Target, an IS200/IS605 family transposase from a Planctomycetota bacterium: MGSTYYSVHVHVIFTCKDRRPLITPDIQSRIHKYISGICRKRDCHLVEGGGVDNHLHLLIGLSMTNAIADLLRDIKANSSRWVHETWPKQEFGWQDGYAAFSVSASMIARTRKYIRNQEEHHKKHSLEDELDGFLKMHGMVLNEDGSVSRAPLPEPDDSAAPDGAQDDGSD

Starting design, a 63-residue minibinder: DEEKEKAKKLLESVEELFEKNFPDDPEAKEALEQLKAIFKENHDFYAVLIGLIHFLKMMMEKQ

The predicted pose of the binder on its target:
Amino acid sequence: MGSTYYSVHVHVIFTCKDRRPLITPDIQSRIHKYISGICRKRDCHLVEGGGVDNHLHLLIGLSMTNAIADLLRDIKANSSRWVHETWPKQEFGWQDGYAAFSVSASMIARTRKYIRNQEEHHKKHSLEDELDGFLKMHGMVLNEDGSVSRAPLPEPDDSAAPDGAQDDGSD
Amino acid sequence: DEEKEKAKKLLESVEELFEKNFPDDPEAKEALEQLKAIFKENHDFYAVLIGLIHFLKMMMEKQ
């Protein structure tokens, strides 16, 4: 029996059908363990799993004997079937497709942290809310057409601002 | 197709942000090229956008 190297790590993202919030708290609490089992059957390893009500994040260590497409087809098909069997009255489905990004060794720890933080904080936030909050932290706005532009500069403060914000008049 | 157009505009904006903030970072350049290639062929454009946000956040925290 040979040793398995996880020399390739992939950050995988896929969403619920039509971005609907179909991952209920009951599903969320169990689905990552179920997916981990699918990965293990294919000699792969779910390093970290997370997500919110309408999408999942998976960090997967791939075995040398698997194509990512085959594993993801298994994950999506089997997890969808499992949800239907476990909660037969609940609507559920994945959107066609996925995103998969290779993760260098230097980025594994950061990717795990990102995924864990999403699970801890994303019970209350949509994708749009997360993106908007991040962009605002960096002086940007997300427009309705999907584009990003610089946030408007604040108006000059006449020294009576309720929040105490000051603008020195330079931009 | 409306969602695809929104995703395309966001990708272009993030690309500009990466080049302005990380002009000589080979990790940022490689990540951006990987995302652009996946975007051309991926039917789940929102998953690609989520991935873009992920990389942007990690690279901005690297500084």
């Amino acid at each position: 029996m040979g040793s398995t190297y996880y020399s390739v790590h992939v950050h995988v993202i896929f969403t619920c059908k039509d971005r609907r919030p179909l991952i209920t708290p009951d599903i969320q609490s169990r689905i990552h363990k179920y997916i981990s089992g699918i990965c293990r059957k294919r000699d792969c390893h779910l390093v970290e799993g997370g997500g919110v009500d309408n999408h999942l994040h998976l960090l997967i260590g791939l075995s040398m004997t698997n194509a990512i497409a085959d594993l993801l087809r298994d994950i999506k098909a089997n997890s969808s079937r499992w949800v239907h069997e476990t909660w037969p009255k609940q609507e559920f489905g994945w959107q066609d497709g996925y995103a998969a990004f290779s993760v260098s060794a230097s980025m594994i720890a950061r990717t795990r942290k990102y995924i864990r933080n999403q699970e801890e904080h994303h019970k209350k936030h949509s994708l749009e809310d997360e993106l908007d909050g991040f962009l605002k932290m960096h002086g940007m706005v997300l427009n309705e057409d999907g584009s990003v532009s610089r946030a408007p500069l604040p108006e000059p403060d006449d020294s009576a601002a309720p929040d105490g914000a000051q603008d020195d008049g330079s931009d | 197709d409306e969602e695809k157009e929104k995703a395309k505009k966001l990708l272009e904006s993030v690309e500009e942000l990466f080049e302005k903030n990380f002009p000589d970072d080979p990790e940022a350049k490689e990540a951006l090229e990987q995302l652009k290639a996946i975007f051309k062929e991926n039917h789940d454009f929102y998953a690609v956008l989520i991935g873009l946000i992920h990389f942007l956040k990690m690279m901005m925290e690297k500084q």

The site includes a sheet bearing target H11, I13 and F101, with helices alongside that supply Y114, L127, L131 and F134. Binder helix 3 lies across both, helix 2 and the following loop meet target residues 98–102, and helix 1 reaches target residues 145–150. All structures and binding effects here are computed rather than measured, and could be wrong.

Each trial is compared with the reference, the best design so far.

## Trial 1: Y46D+K57Y

For the Y46D+K57Y variant, predicted binding deteriorates. In helix 3, binder Y46 touches target L127 and hydrogen-bonds to R19, while binder K57 forms a salt bridge with target E130. The variant has no reliable placement, and either mutation could be responsible.

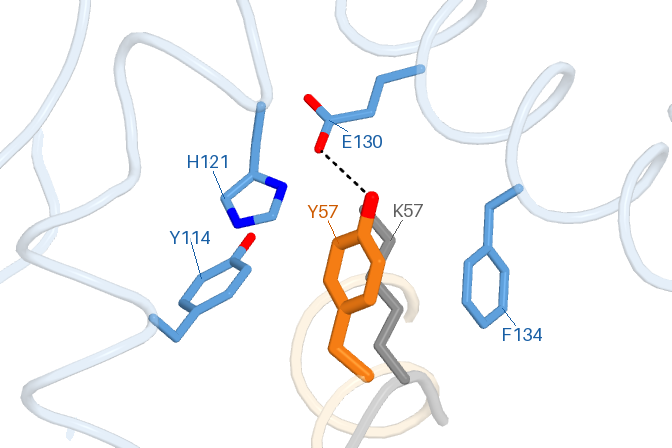
K57Y near target Y114, E130 and F134, with the old side chain gray, the new one orange and target residues blue. In every panel, a dashed line is a polar contact in that particular model; a bond that most other predictions lack is treated as absent in the text.

## Trial 2: E3S

The prediction for E3S is a loss in affinity. Binder E3, early in helix 1, forms a salt bridge with target R19. Serine is short and uncharged, so losing that pairing may explain why the variant cannot be placed with confidence.

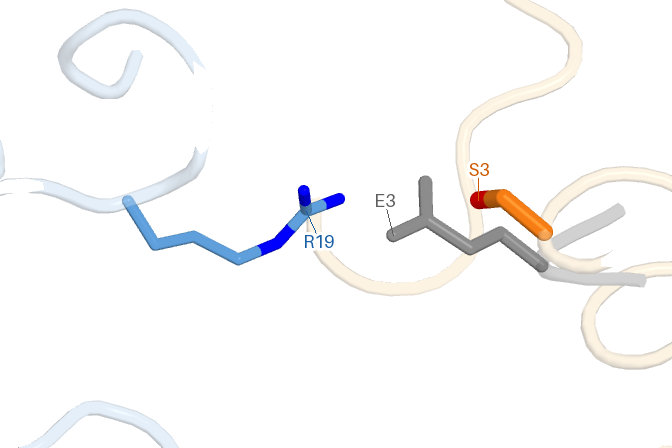
E3S beside target R19.

## Trial 3: S13N+Y46R

Engineered into the reference, S13N+Y46R loosens modelled binding. Binder S13 in helix 1 rests against target V148, where asparagine needs more room. Arginine at binder position 46 could repel target R19. Both explanations are tentative, since no dependable complex emerges.

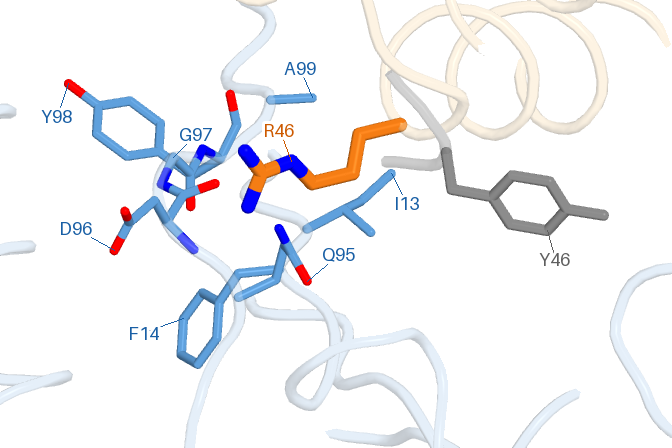
Y46R laid onto the earlier design's pose, near target I13, Q95 and Y98.

## Trial 4: L10I+H54F

With L10I+H54F, predicted binding improves. In helix 1, binder L10 only grazes target L131, L142 and G146, whereas isoleucine settles against all three. In helix 3, binder F54 gives up histidine's hydrogen bond to target H11 but still touches H11 and Y114, and adds T111. Closer nonpolar contact plausibly helps at either position. Both mutations enter the reference.

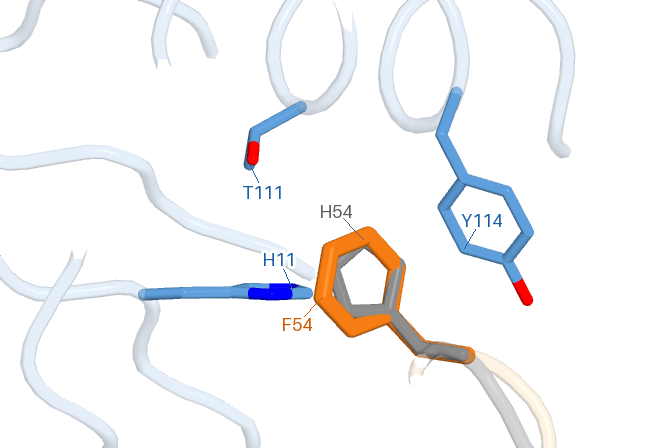
H54F among target H11, T111 and Y114.

## Trial 5: K9E+M58F

The expected result of K9E+M58F is a large loss in affinity. Binder K9 in helix 1 pairs with target D145, which glutamate would repel. Binder M58 in helix 3 fits against target M107, R110 and Y114, where a rigid ring may be awkward. The binding geometry becomes uncertain, and the two effects cannot be separated.

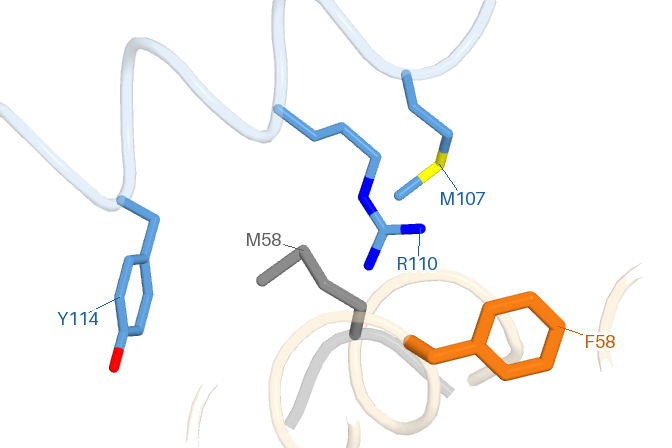
M58F laid onto the earlier design's pose, near target M107, R110 and Y114.

## Trial 6: Y46D+I53V

Introducing Y46D+I53V greatly loosens predicted binding. Binder Y46 covers target T15, R19 and L127, and binder I53 meets target L127, E130 and L131. Both replacements are smaller, so helix 3 may lose contact around target L127, though no trustworthy structure is available to check.

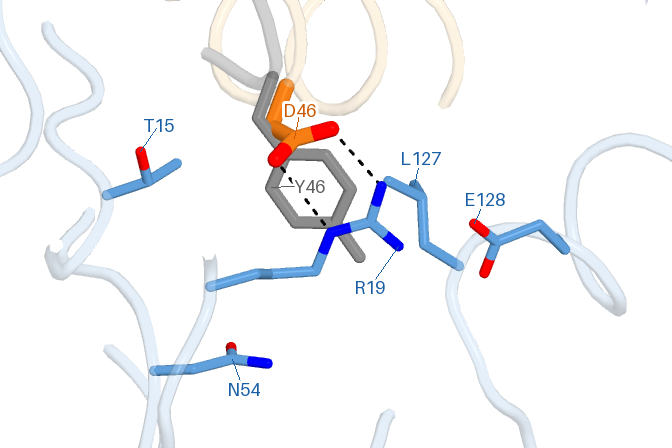
Y46D near target T15, R19 and L127.

## Trial 7: N42S+D44N

For the N42S+D44N variant, computed binding improves greatly. Both residues sit in the loop before helix 3. Binder S42 retains the hydrogen bond to the backbone of target Y98. Binder N44 keeps a hydrogen bond to target T15 but loses the one to its backbone, along with contact with Q95.

Elsewhere, binder E27 gains a salt bridge with target R110, and binder A47 meets target Y98. The loop may let the helices seat better, although its own contacts do not explain the gain. Both mutations are carried forward.

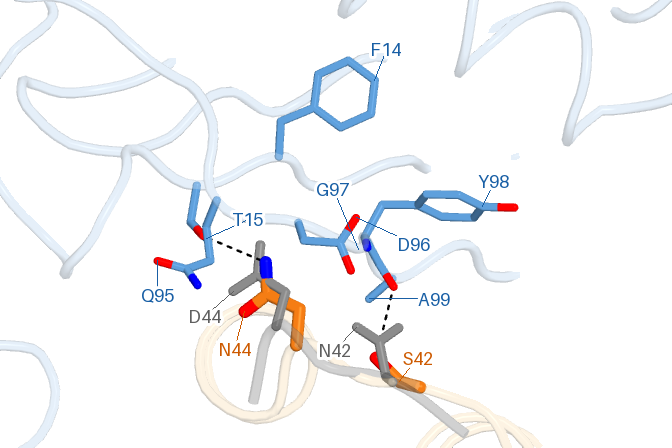
N42S and D44N near target T15, G97 and Y98.

## Trial 8: L49I+F54H

The prediction for L49I+F54H is a large loss in affinity, with no convincing bound arrangement. Binder L49 touches target L127, and isoleucine's branching could disturb that fit on helix 3. Restoring histidine at binder position 54 puts a more polar ring by target H11, T111 and Y114. The result agrees with trial 4 without isolating phenylalanine's contribution.

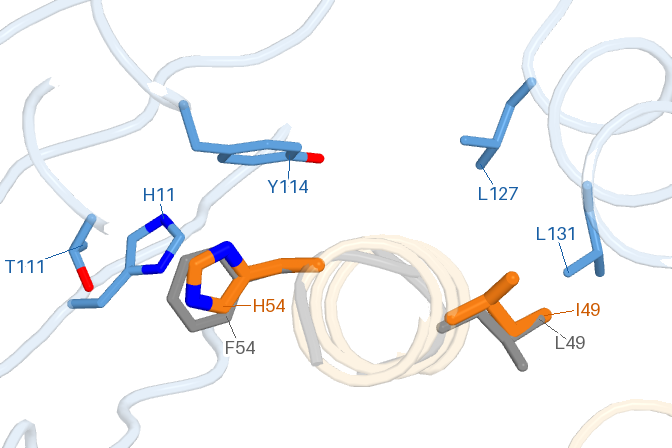
L49I and F54H near target H11, Y114 and L127.

## Trial 9: N44D+I53V

Engineered into the reference, N44D+I53V roughly preserves predicted binding. Binder D44 keeps the hydrogen bond to target T15 and regains Q95, while binder V53 loses target L131 but retains L127 and E130. Unless the effects cancel, both are tolerated, which suggests that N42S mattered more in trial 7 and Y46D in trial 6. The reference stays unchanged.

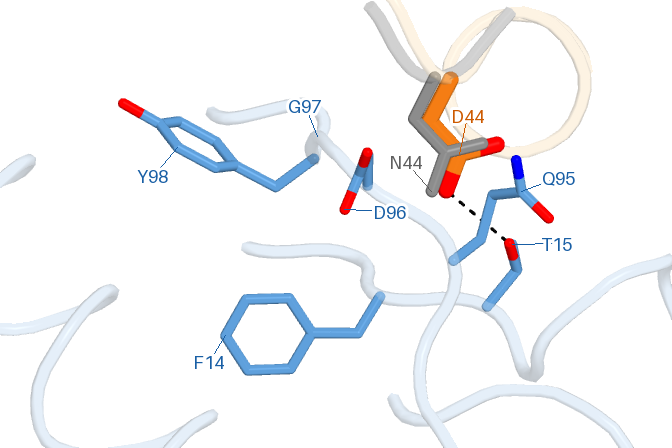
N44D near target T15, Q95 and G97.

## Trial 10: S42I+I50V

With S42I+I50V, modelled binding deteriorates sharply. Isoleucine lacks the hydroxyl with which binder S42 can hydrogen-bond to the backbone of target Y98. Valine shortens binder I50, which reaches from helix 3 to target I13 and H55. Either loss could account for the poorly defined complex.

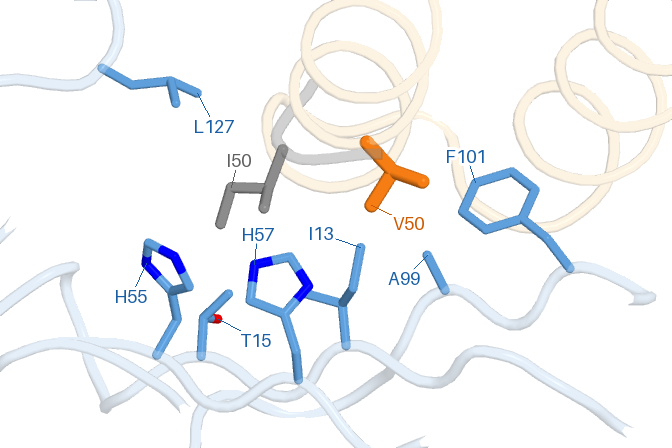
I50V laid onto the earlier design's pose, near target I13, H55 and L127.

## Trial 11: L17S

The expected result of L17S is a large loss in affinity. Binder L17 in helix 1 only brushes target L135 and M140, and serine still brushes M140, so direct contacts explain little. Binder K9, however, loses its salt bridge with target D145 and its contacts with G146 and S147. Leucine may help hold helix 1 in position.

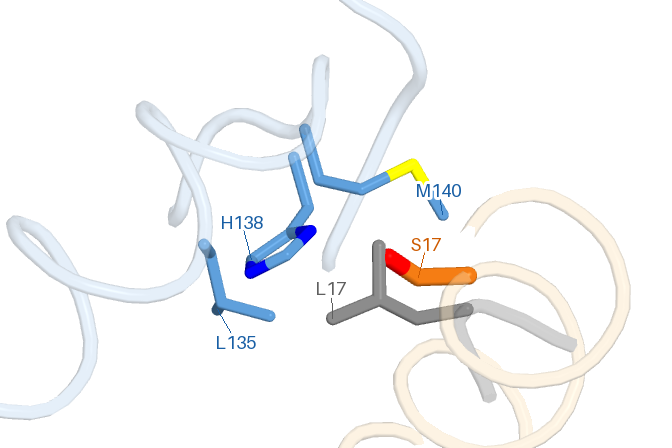
L17S near target L135, H138 and M140.

## Trial 12: S13F+F54N

Introducing S13F+F54N greatly loosens predicted binding and leaves the binder's placement unresolved. Binder S13 hydrogen-bonds to the backbone of target V148, which a bulky phenyl side chain cannot do. Asparagine at binder position 54 removes the ring that meets target H11, T111 and Y114. Either change could be costly.

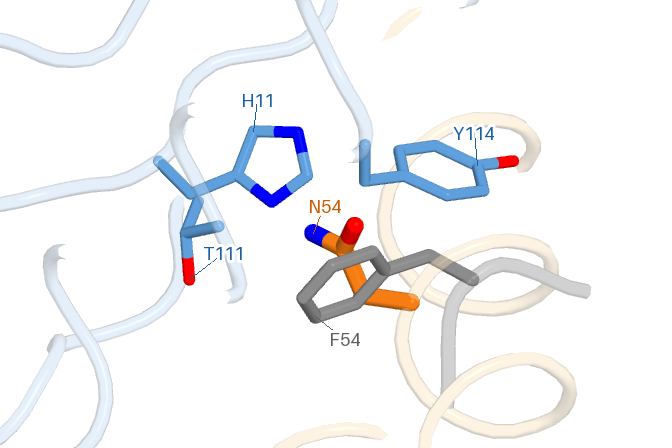
F54N laid onto the earlier design's pose, near target H11, T111 and Y114.

## Trial 13: K6E+K9R

For the K6E+K9R variant, predicted binding deteriorates markedly. In helix 1, binder K6 and K9 form salt bridges with target E128 and D145, respectively, and both disappear. Binder E6 instead touches target V148, while binder R9 lies near the like charge of target R150. Reversing the charge at position 6 may displace the helix, so that arginine misses lysine's former partner.

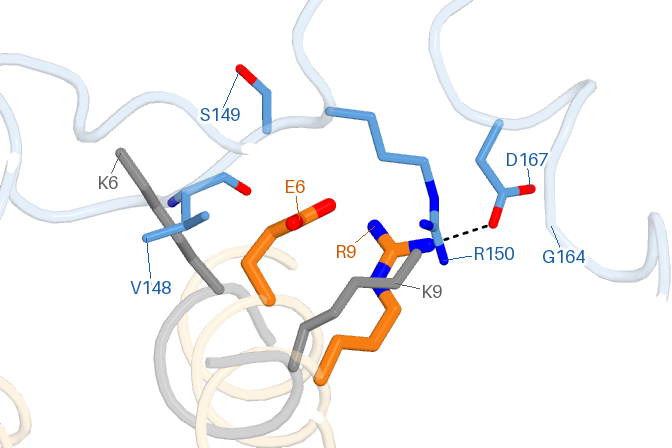
K6E and K9R near target V148 and R150, with the old binder laid onto the new pose.

## Trial 14: K6H+K9Y

The prediction for K6H+K9Y is a large loss in affinity. Binder H6 hydrogen-bonds to the backbone of target D145, and binder Y9 makes only glancing contact with target V148. Both salt bridges vanish, as does the hydrogen bond from binder S42 to target Y98. Together with trial 13, this suggests that the lysine pair anchors helix 1.

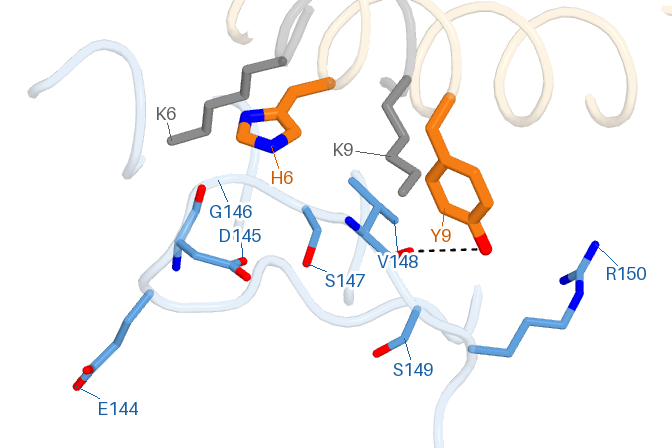
K6H and K9Y near target D145, G146 and V148.

## Trial 15: G51A

Engineered into the reference, G51A tightens predicted binding. Binder G51 in helix 3 scarcely reaches target I13 and F101. Alanine's methyl group rests against F101, and binder F54 now meets that ring too, although binder L35 loses it. Filling a small gap probably helps, as may alanine's greater helix preference. The mutation is kept.

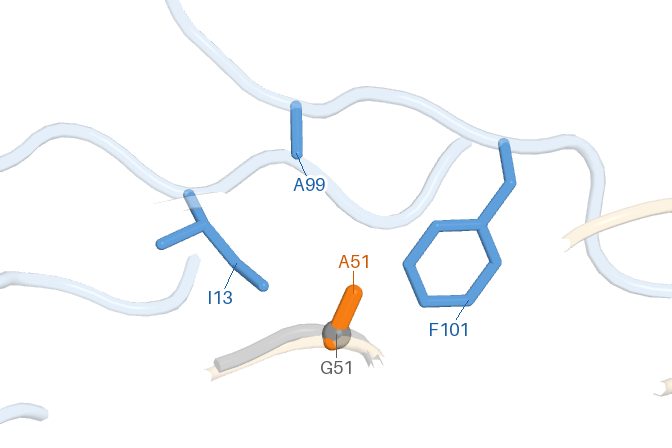
G51A near target I13, A99 and F101.

## Trial 16: K20E+K57Y

With K20E+K57Y, computed binding persists about unchanged. At binder position 20 in helix 1, a like-charge encounter with target R150 becomes a salt bridge. Binder Y57 gives up lysine's salt bridge with target E130 but keeps Y114 and adds H121 and F134. Gains and losses may balance, and tyrosine's acceptance here points toward Y46D as the problem in trial 1. Neither mutation is retained.

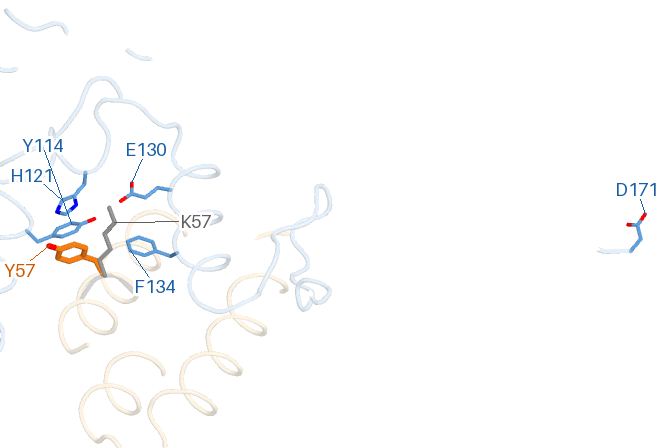
K57Y near target Y114, H121, E130 and F134.

## Trial 17: Y46D+I53V

On the current reference, the expected result of Y46D+I53V is a large loss in affinity. Binder D46 forms a salt bridge with target R19 but loses tyrosine's contacts with target T15 and L127 and its hydrogen bond to N54. Binder E3 also loses its bridge to R19, so one pairing merely replaces another. Binder V53 again loses target L131, a change tolerated in trial 9, making tyrosine's removal the likelier cause.

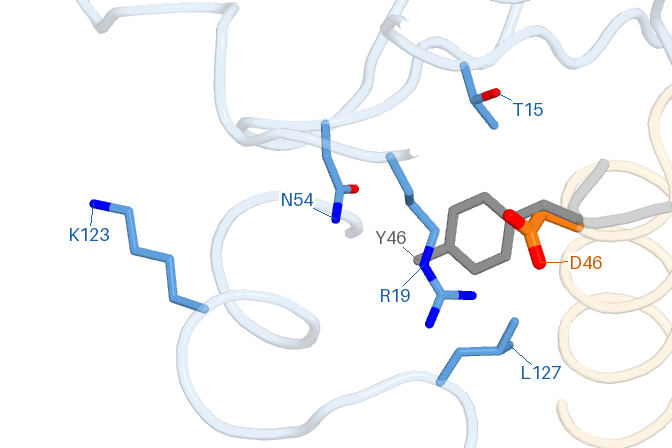
Y46D near target T15, R19, N54 and L127.

## What the target wants

The best design is the trial 15 variant, L10I+N42S+D44N+G51A+H54F, predicted to bind far better than the start: DEEKEKAKKILESVEELFEKNFPDDPEAKEALEQLKAIFKESHNFYAVLIALIFFLKMMMEKQ

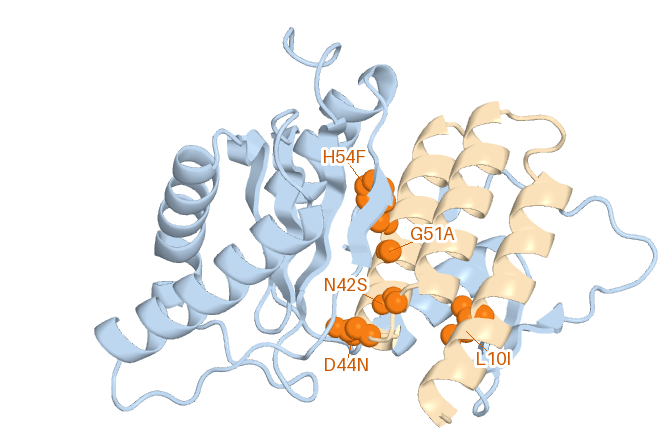
The final complex, with the target pale blue, the binder pale orange and side chains that differ from the start as orange spheres.

The predictions favor a largely nonpolar face on binder helix 3: Y46 across target T15, R19 and L127, I50 against target I13 and H55, a small A51 against target F101, and F54 between target H11 and Y114. Of these, only alanine was tested alone. In the binder's loop, they favor a small hydrogen-bonding serine at 42, with asparagine or aspartate at 44.

On binder helix 1, they favor nonpolar I10 and L17, a small S13 beside the target's V148 backbone, and complementary charges, with binder E3, K6 and K9 facing target R19, E128 and D145. Binder positions 20, 53 and 57 appear more permissive.

The changes to avoid, on these predictions, are removing the charges at binder positions 3, 6 and 9, replacing L17 with a small polar residue, and trading the rings at 46 or 54 for more polar side chains, even where a new salt bridge results.